# Mutating a minibinder against an Imm33-like domain-containing protein

Target, an Imm33-like domain-containing protein: MNTVTAQIALCQQYGAAYVPSNEQLKVGLSRSVAEGVRPIHGVRYAPEADTTGWYIWAGEFSLADDFFQPVHLAHLTAWAPQVQPYLGLGPGWRFILDPEEDYVDVWFDDSLGVLT

Starting binder: SEEERRRREEAFERTPAYKVVRSAVLNVIPPSPRELAYYIRKAGLTAEEVFGALARLVAIELRRRRGDPEALRELARRVRGARPLLREAVEAAQ

In silico complex, binder last:
Amino acid sequence: MNTVTAQIALCQQYGAAYVPSNEQLKVGLSRSVAEGVRPIHGVRYAPEADTTGWYIWAGEFSLADDFFQPVHLAHLTAWAPQVQPYLGLGPGWRFILDPEEDYVDVWFDDSLGVLT
Amino acid sequence: SEEERRRREEAFERTPAYKVVRSAVLNVIPPSPRELAYYIRKAGLTAEEVFGALARLVAIELRRRRGDPEALRELARRVRGARPLLREAVEAAQ
Repeated sequence: MNTVTAQIALCQQYGAAYVPSNEQLKVGLSRSVAEGVRPIHGVRYAPEADTTGWYIWAGEFSLADDFFQPVHLAHLTAWAPQVQPYLGLGPGWRFILDPEEDYVDVWFDDSLGVLT
Repeated sequence: SEEERRRREEAFERTPAYKVVRSAVLNVIPPSPRELAYYIRKAGLTAEEVFGALARLVAIELRRRRGDPEALRELARRVRGARPLLREAVEAAQ
């Protein structure tokens, strides 16, 4: 199954509109994702000119100013390919994954201030 | 002594129970009850451990913010928001 088809199917499963993420745009990524830490969390804000709107981290969340580094989306999918089907979820959507535990939860978060 | 208190606080801050309640009270991106439940279940935490850790965190933060009314008001707001999230998370973790 190709990436776009899998993303569309996942969006249909959760009743979400498909909002593609351009691989050439950036995500906010914690170092722990590249280190293989689990579970992986994701939250999507409104995309801007050079960003997908995604912030992805693994394990413990940190308030450190450098916790999220801007990286191109292609790096995220190389380090954690399990997130790829979820990257078509639009602004306001969140997930938590632990593939080794066969654990997934996906939801829309009204509190993020993303309308409708 | 102050050094002993600091050591006990640092040990507490490494516990899973502290990390759960800290995330609920202090994270910039608020955790959902689902995210909290995952960590509660993974660490095998009881409701007593979770709410005991919340009380300990509050005591530490009250001391650290002493003399700063704005910081104390912010703490109160954050704790007020965190309690229902933690209650729901503990229930979901069962």

All structures and binding outcomes here were computed, and none were measured.

## I to D at position 29, Y to F at 38 and Y to R at 39

These binder mutations gave worse predicted binding than the start, which remained the running best. The binder's loop residue I29 had rested against target W57, F61 and F68, while its helical Y38 and Y39 had hydrogen-bonded to target D98 and H41, respectively. The variant could not be placed reliably, perhaps because it put a charge among aromatic rings and removed both tyrosine hydroxyls.

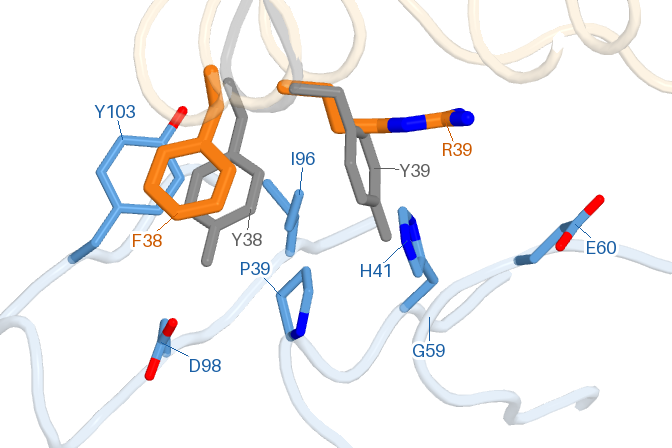
Y to F at 38 and Y to R at 39, overlaid on the earlier pose near target H41 and D98, with old side chains gray, new ones orange and target residues blue. Here and below, any dashes link polar atoms that lie close in one sampled model; only those that persist from model to model count as bonds in the text.

## P to E at position 30, A to E at 59 and R to L at 83

Predicted binding was far better, making this variant the running best. Binder position 30 kept its hydrogen bond to target R94, made through the backbone, and helical positions 59 and 83 had no steady contact before or after. Elsewhere, binder L26 and P31 gained packing against target L63 and F61, respectively, while binder K19 lost its salt bridge to target E60 and binder I29 left F61. These shifts did not clearly explain so large a gain.

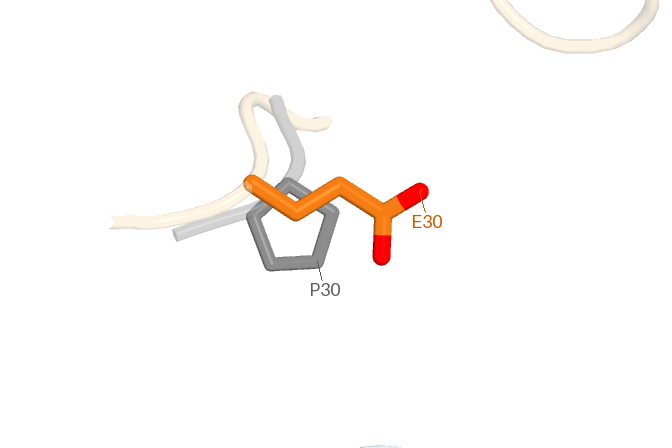
P to E at position 30, with no target residue close enough to draw.

## N to L at position 27, V to I at 28 and E to Y at 35

This variant was predicted to bind far worse than the running best, and its placement was uncertain. In the binder's loop, N27 had touched target F61, and V28 target L63. Its helical E35 had hydrogen-bonded to target H41 and formed a salt bridge with R94, a pairing that neutral tyrosine could not reproduce.

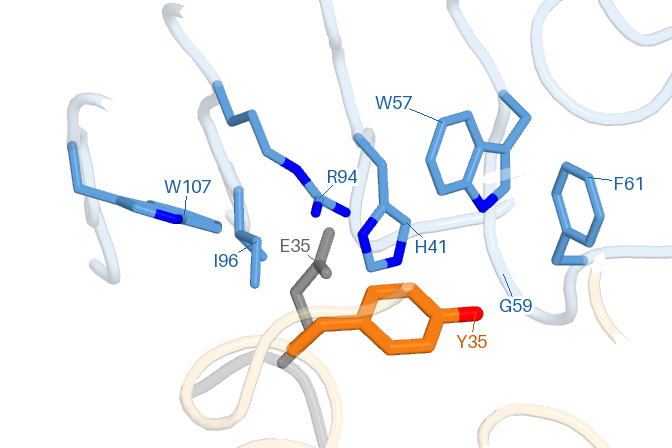
E to Y at position 35, near target H41, R94 and W107.

## K to R at position 19, I to L at 29 and Y to F at 39

Though conservative, these mutations made predicted binding far worse and left no dependable pose. Binder K19 had lain against target E60, and binder I29 against V43, W57 and F68. Leucine's different branching may have fitted that patch poorly, and phenylalanine lacked the hydroxyl that let binder Y39 bond to target H41 and the G59 backbone.

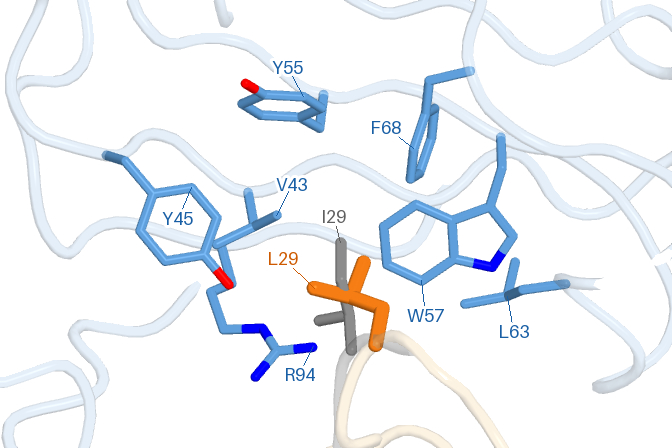
I to L at position 29, near target V43, W57 and F68.

## I to L at position 29, E to Y at 30 and K to H at 42

The prediction was again far worse than for the running best, with no settled binding position. Besides altering the loop beside target W57 and R94, the variant replaced binder K42, a salt-bridge partner of target D98. Histidine, shorter and mostly neutral, was probably a poor substitute.

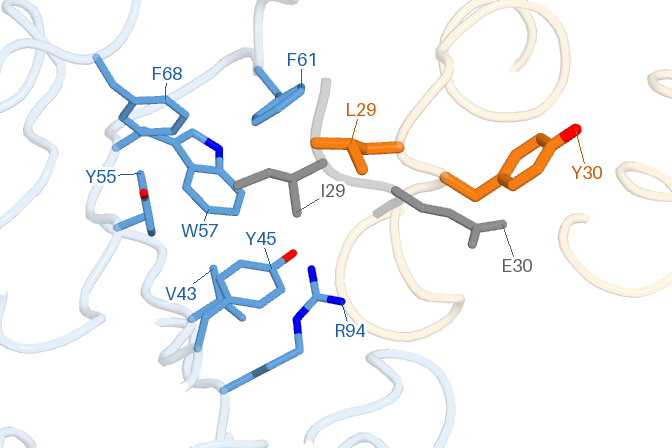
I to L at 29 and E to Y at 30, near target W57, F68 and R94.

## R to M at position 22, E to P at 30 and G to A at 81

This variant was predicted to bind better and became the running best, retaining E59 and L83. The binder's helical R22 had hydrogen-bonded to the backbone of target F61. M22 instead packed against target F61 and L63, plausibly a good setting for a flexible, nonpolar chain. The restored P30 kept the backbone bond to target R94, and binder position 81 still made no steady contact.

Binder K19, S23 and N27 also gained contacts around target E60 and F61, while binder L26 and P31 lost packing. No single mutation could be credited.

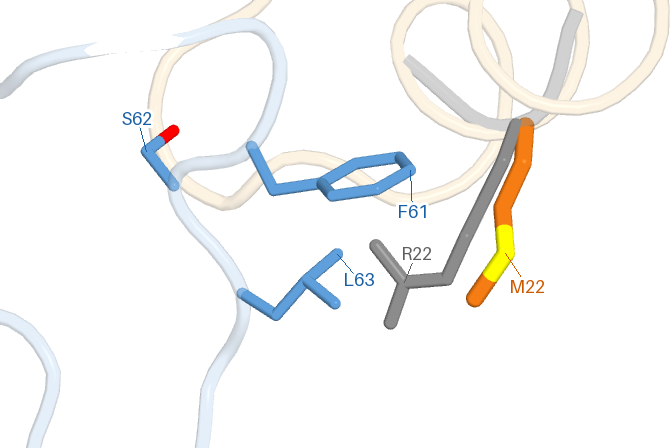
R to M at position 22, near target F61, S62 and L63.

## I to N at position 29, T to S at 46 and R to I at 87

Against the new running best, modelled binding was far worse, and no reliable complex emerged. Binder T46 and R87 had made no steady contact, so suspicion fell on I29, which had nestled against target Y55, W57 and F68. Polar asparagine likely suited those rings poorly.

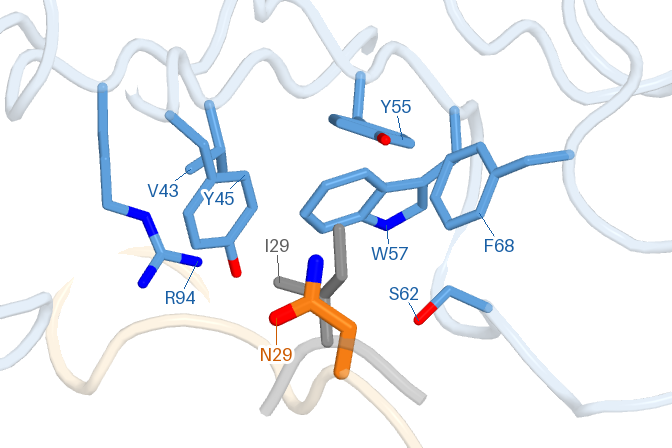
I to N at position 29, overlaid on the earlier pose near target Y55, W57 and F68.

## M to L at position 22 and E to N at 35

This pair was predicted to bind far worse, without a trustworthy pose. Leucine put a branched chain where methionine had met target F61 and L63. Asparagine, shorter than glutamate and uncharged, could not keep the salt bridge to target R94.

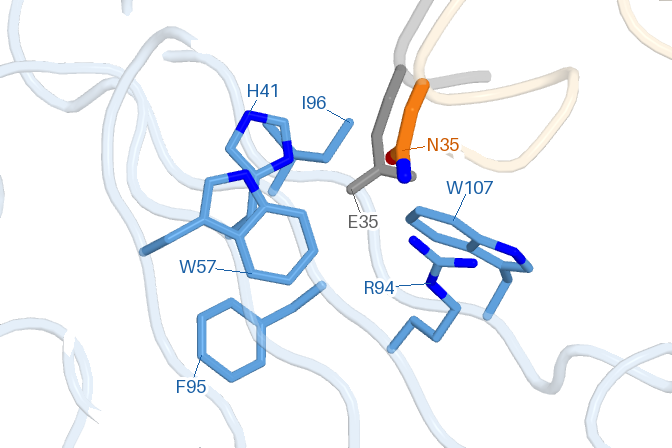
E to N at position 35, near target H41, R94 and I96.

## M to Y at position 22 and E to D at 35

Far worse predicted binding followed here too, and the binder's placement was unresolved. Aspartate kept the charge but may have lacked the reach to pack against target I96 and W107. Alternatively, tyrosine may have crowded target F61 and L63.

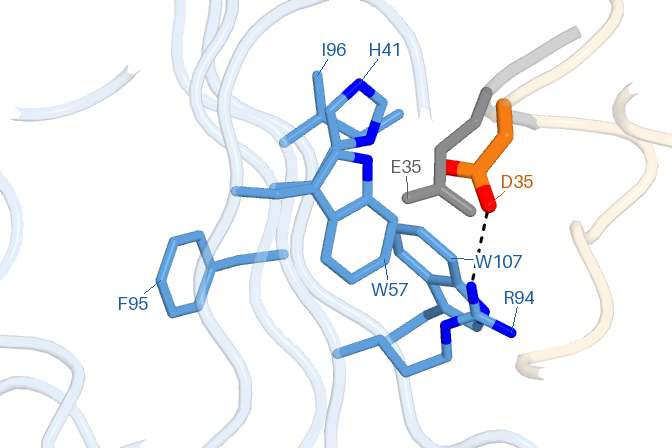
E to D at position 35, near target R94, I96 and W107.

## V to P at position 28 and I to R at 29

The variant was expected to bind far worse and had no credible pose. Binder V28 had packed along target S62, L63 and A64, sharing a backbone hydrogen bond with S62. Proline may have distorted that arrangement, while arginine brought charge to the position facing the target's aromatic patch.

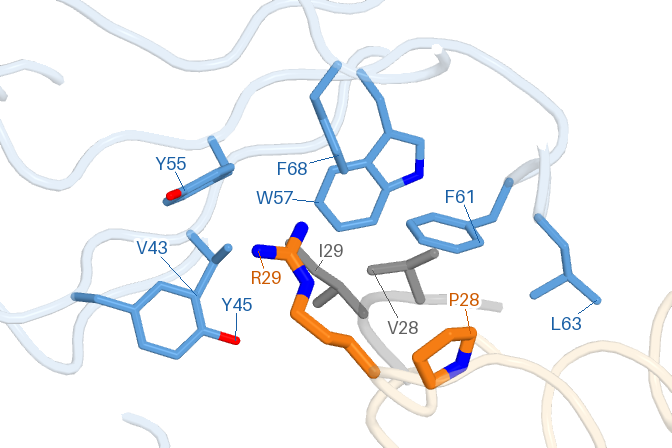
V to P at 28 and I to R at 29, near target W57, L63 and F68.

## L to Y at position 26 and I to L at 29

Predicted binding fell far below the running best. Binder Y26 only grazed target L63, as leucine had. Binder L29, however, gave up target Y55, W57 and F68 and the backbone bond to S62, touching F61 instead. Binder K19, M22 and S23 also lost packing. This suggested that shape mattered at position 29 as well as hydrophobicity.

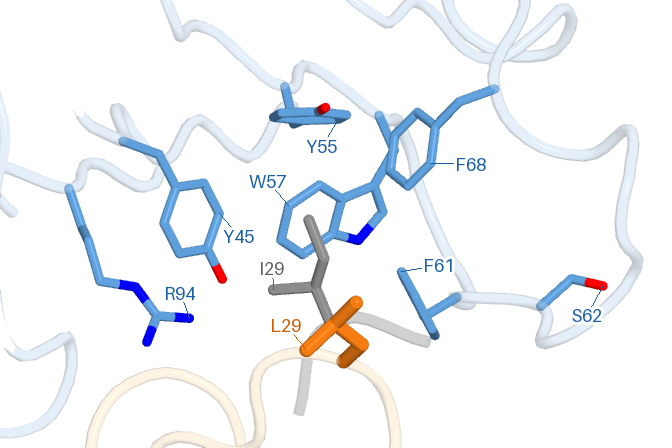
I to L at position 29, near target Y55, W57, F61 and F68.

## M to K at position 22 and V to F at 28

Computed binding was far worse with these two mutations. Binder K22 traded methionine's packing for a hydrogen bond to the backbone of target F61. Binder F28 leaned on target F61 and lost valine's contacts along S62 to A64, including the backbone pairing. Its ring may have been too bulky for the original arrangement.

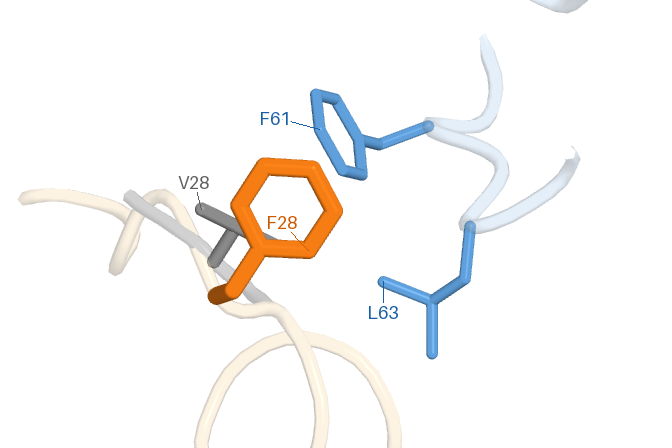
V to F at position 28 near target F61 and L63, with the old binder overlaid on the new pose.

## K to Q at position 19, E to A at 35 and Y to R at 38

This combination was predicted to bind far worse and could not be positioned with confidence. Glutamine removed a positive charge beside target E60, and alanine removed the partner of target H41 and R94. Arginine replaced a ring that had lain against target P39, I96 and Y103. Any of these losses could have contributed.

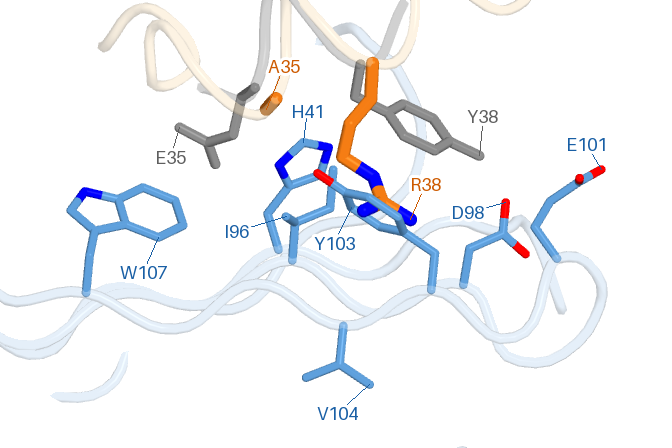
E to A at 35 and Y to R at 38, overlaid on the earlier pose near target H41, I96 and D98.

## L to F at position 26, I to A at 29 and E to D at 35

The result was far worse predicted binding. Binder F26 gained packing against target L63, but the small A29 left the aromatic patch and merely brushed target F61. Binder D35 kept its bonds to target H41 and R94, yet packed against W57 in place of I96 and W107. Preserving those polar links was apparently not enough.

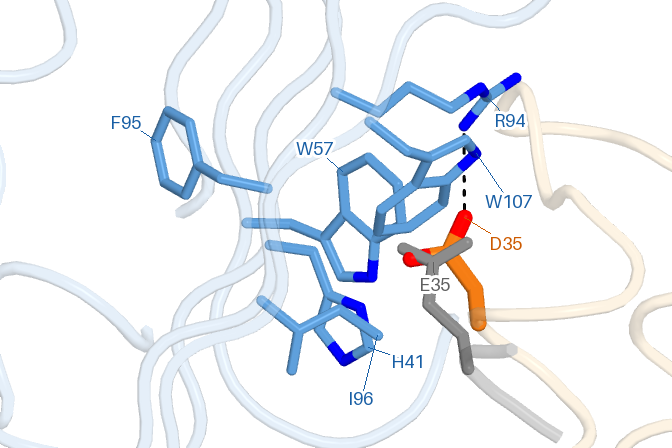
E to D at position 35, near target H41, W57 and R94.

## S to P at position 32, R to L at 34 and R to Q at 41

This variant was modelled as binding far worse, in a different pose. Binder S32 and R34 had both touched target W107, with R34 also forming a salt bridge to target D105. Now binder P32 met target Y45, Y55 and F68, and binder L34 met Y45, S111 and L112. Position 41 lost its faint contact with target Y103. The original residues may have helped orient the binder.

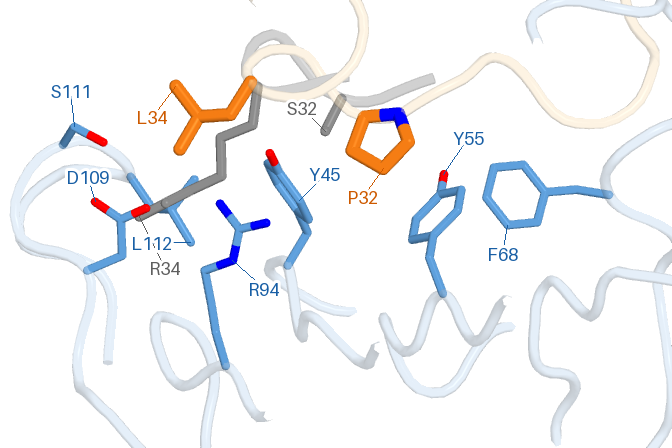
S to P at 32 and R to L at 34 near target Y45, F68 and L112, with the old binder overlaid on the new pose.

## S to G at position 32, Y to F at 39 and G to R at 52

Binding was predicted to be far worse, with no convincing arrangement of the complex. Glycine removed the side chain beside target W107, while binder position 52 had made no steady contact. Binder Y39 had hydrogen-bonded to target H41 and the backbones of G59 and E60, making its lost hydroxyl a plausible cause.

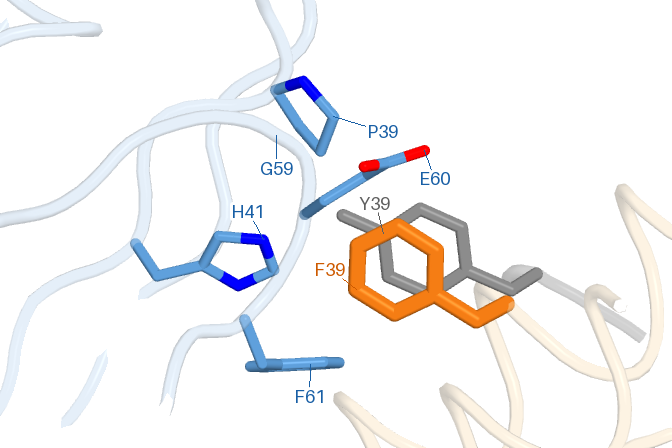
Y to F at position 39, near target H41, G59 and E60.

## K to R at position 19 and A to K at 37

Better predicted binding made this variant the running best. The binder's helical R19 kept lysine's packing against target E60 and F61 and added a salt bridge to E60, perhaps through arginine's longer reach. Binder K37 lightly touched target Y103, where alanine had made no steady contact. Neither mutation was tested alone, and R19's earlier poor showing may have reflected the accompanying mutations at 29 and 39.

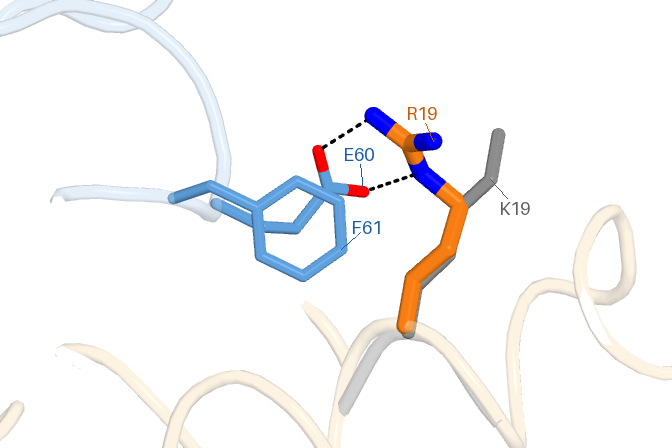
K to R at position 19, near target E60 and F61.

## The resulting design

That last variant was the overall best, predicted to bind far better than the start. It carried K to R at position 19, R to M at 22, A to K at 37, A to E at 59, G to A at 81 and R to L at 83.

Final binder: SEEERRRREEAFERTPAYRVVMSAVLNVIPPSPRELKYYIRKAGLTAEEVFGALARLVEIELRRRRGDPEALRELARRVRAALPLLREAVEAAQ

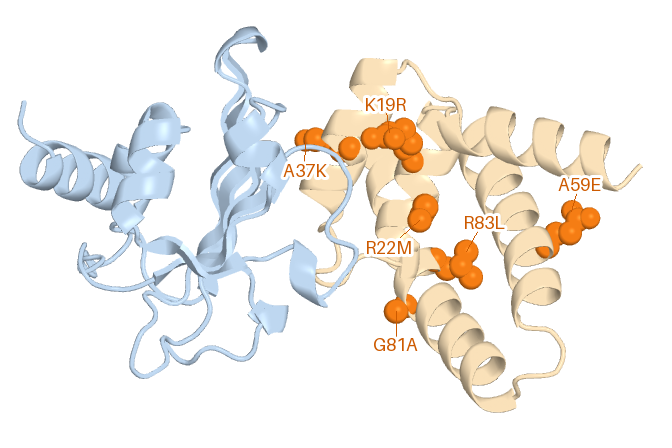
The whole final complex, with the target pale blue, the binder pale orange and side chains that differ from the start as orange spheres.

## What this target wanted from a binder

Because mutations came in groups, preferences at single positions remained inferences. In the binder's loop, the predictions favored a compact V28 paired with the backbone of target S62, and a beta-branched, nonpolar I29 against target V43, Y55, W57 and F68. On the preceding helix, they favored a positive R19 beside target E60 and a flexible, nonpolar M22 over target F61 and L63.

On the following helix, they favored binder R34, E35 and K42 opposite the charges of target D105, R94 and D98, respectively. Binder tyrosines 38 and 39 supplied both ring packing and hydrogen bonds.

The predictions disfavored every variant that replaced V28, I29, E35, Y38 or Y39, even conservatively, as well as those that altered S32 or R34 beside target W107.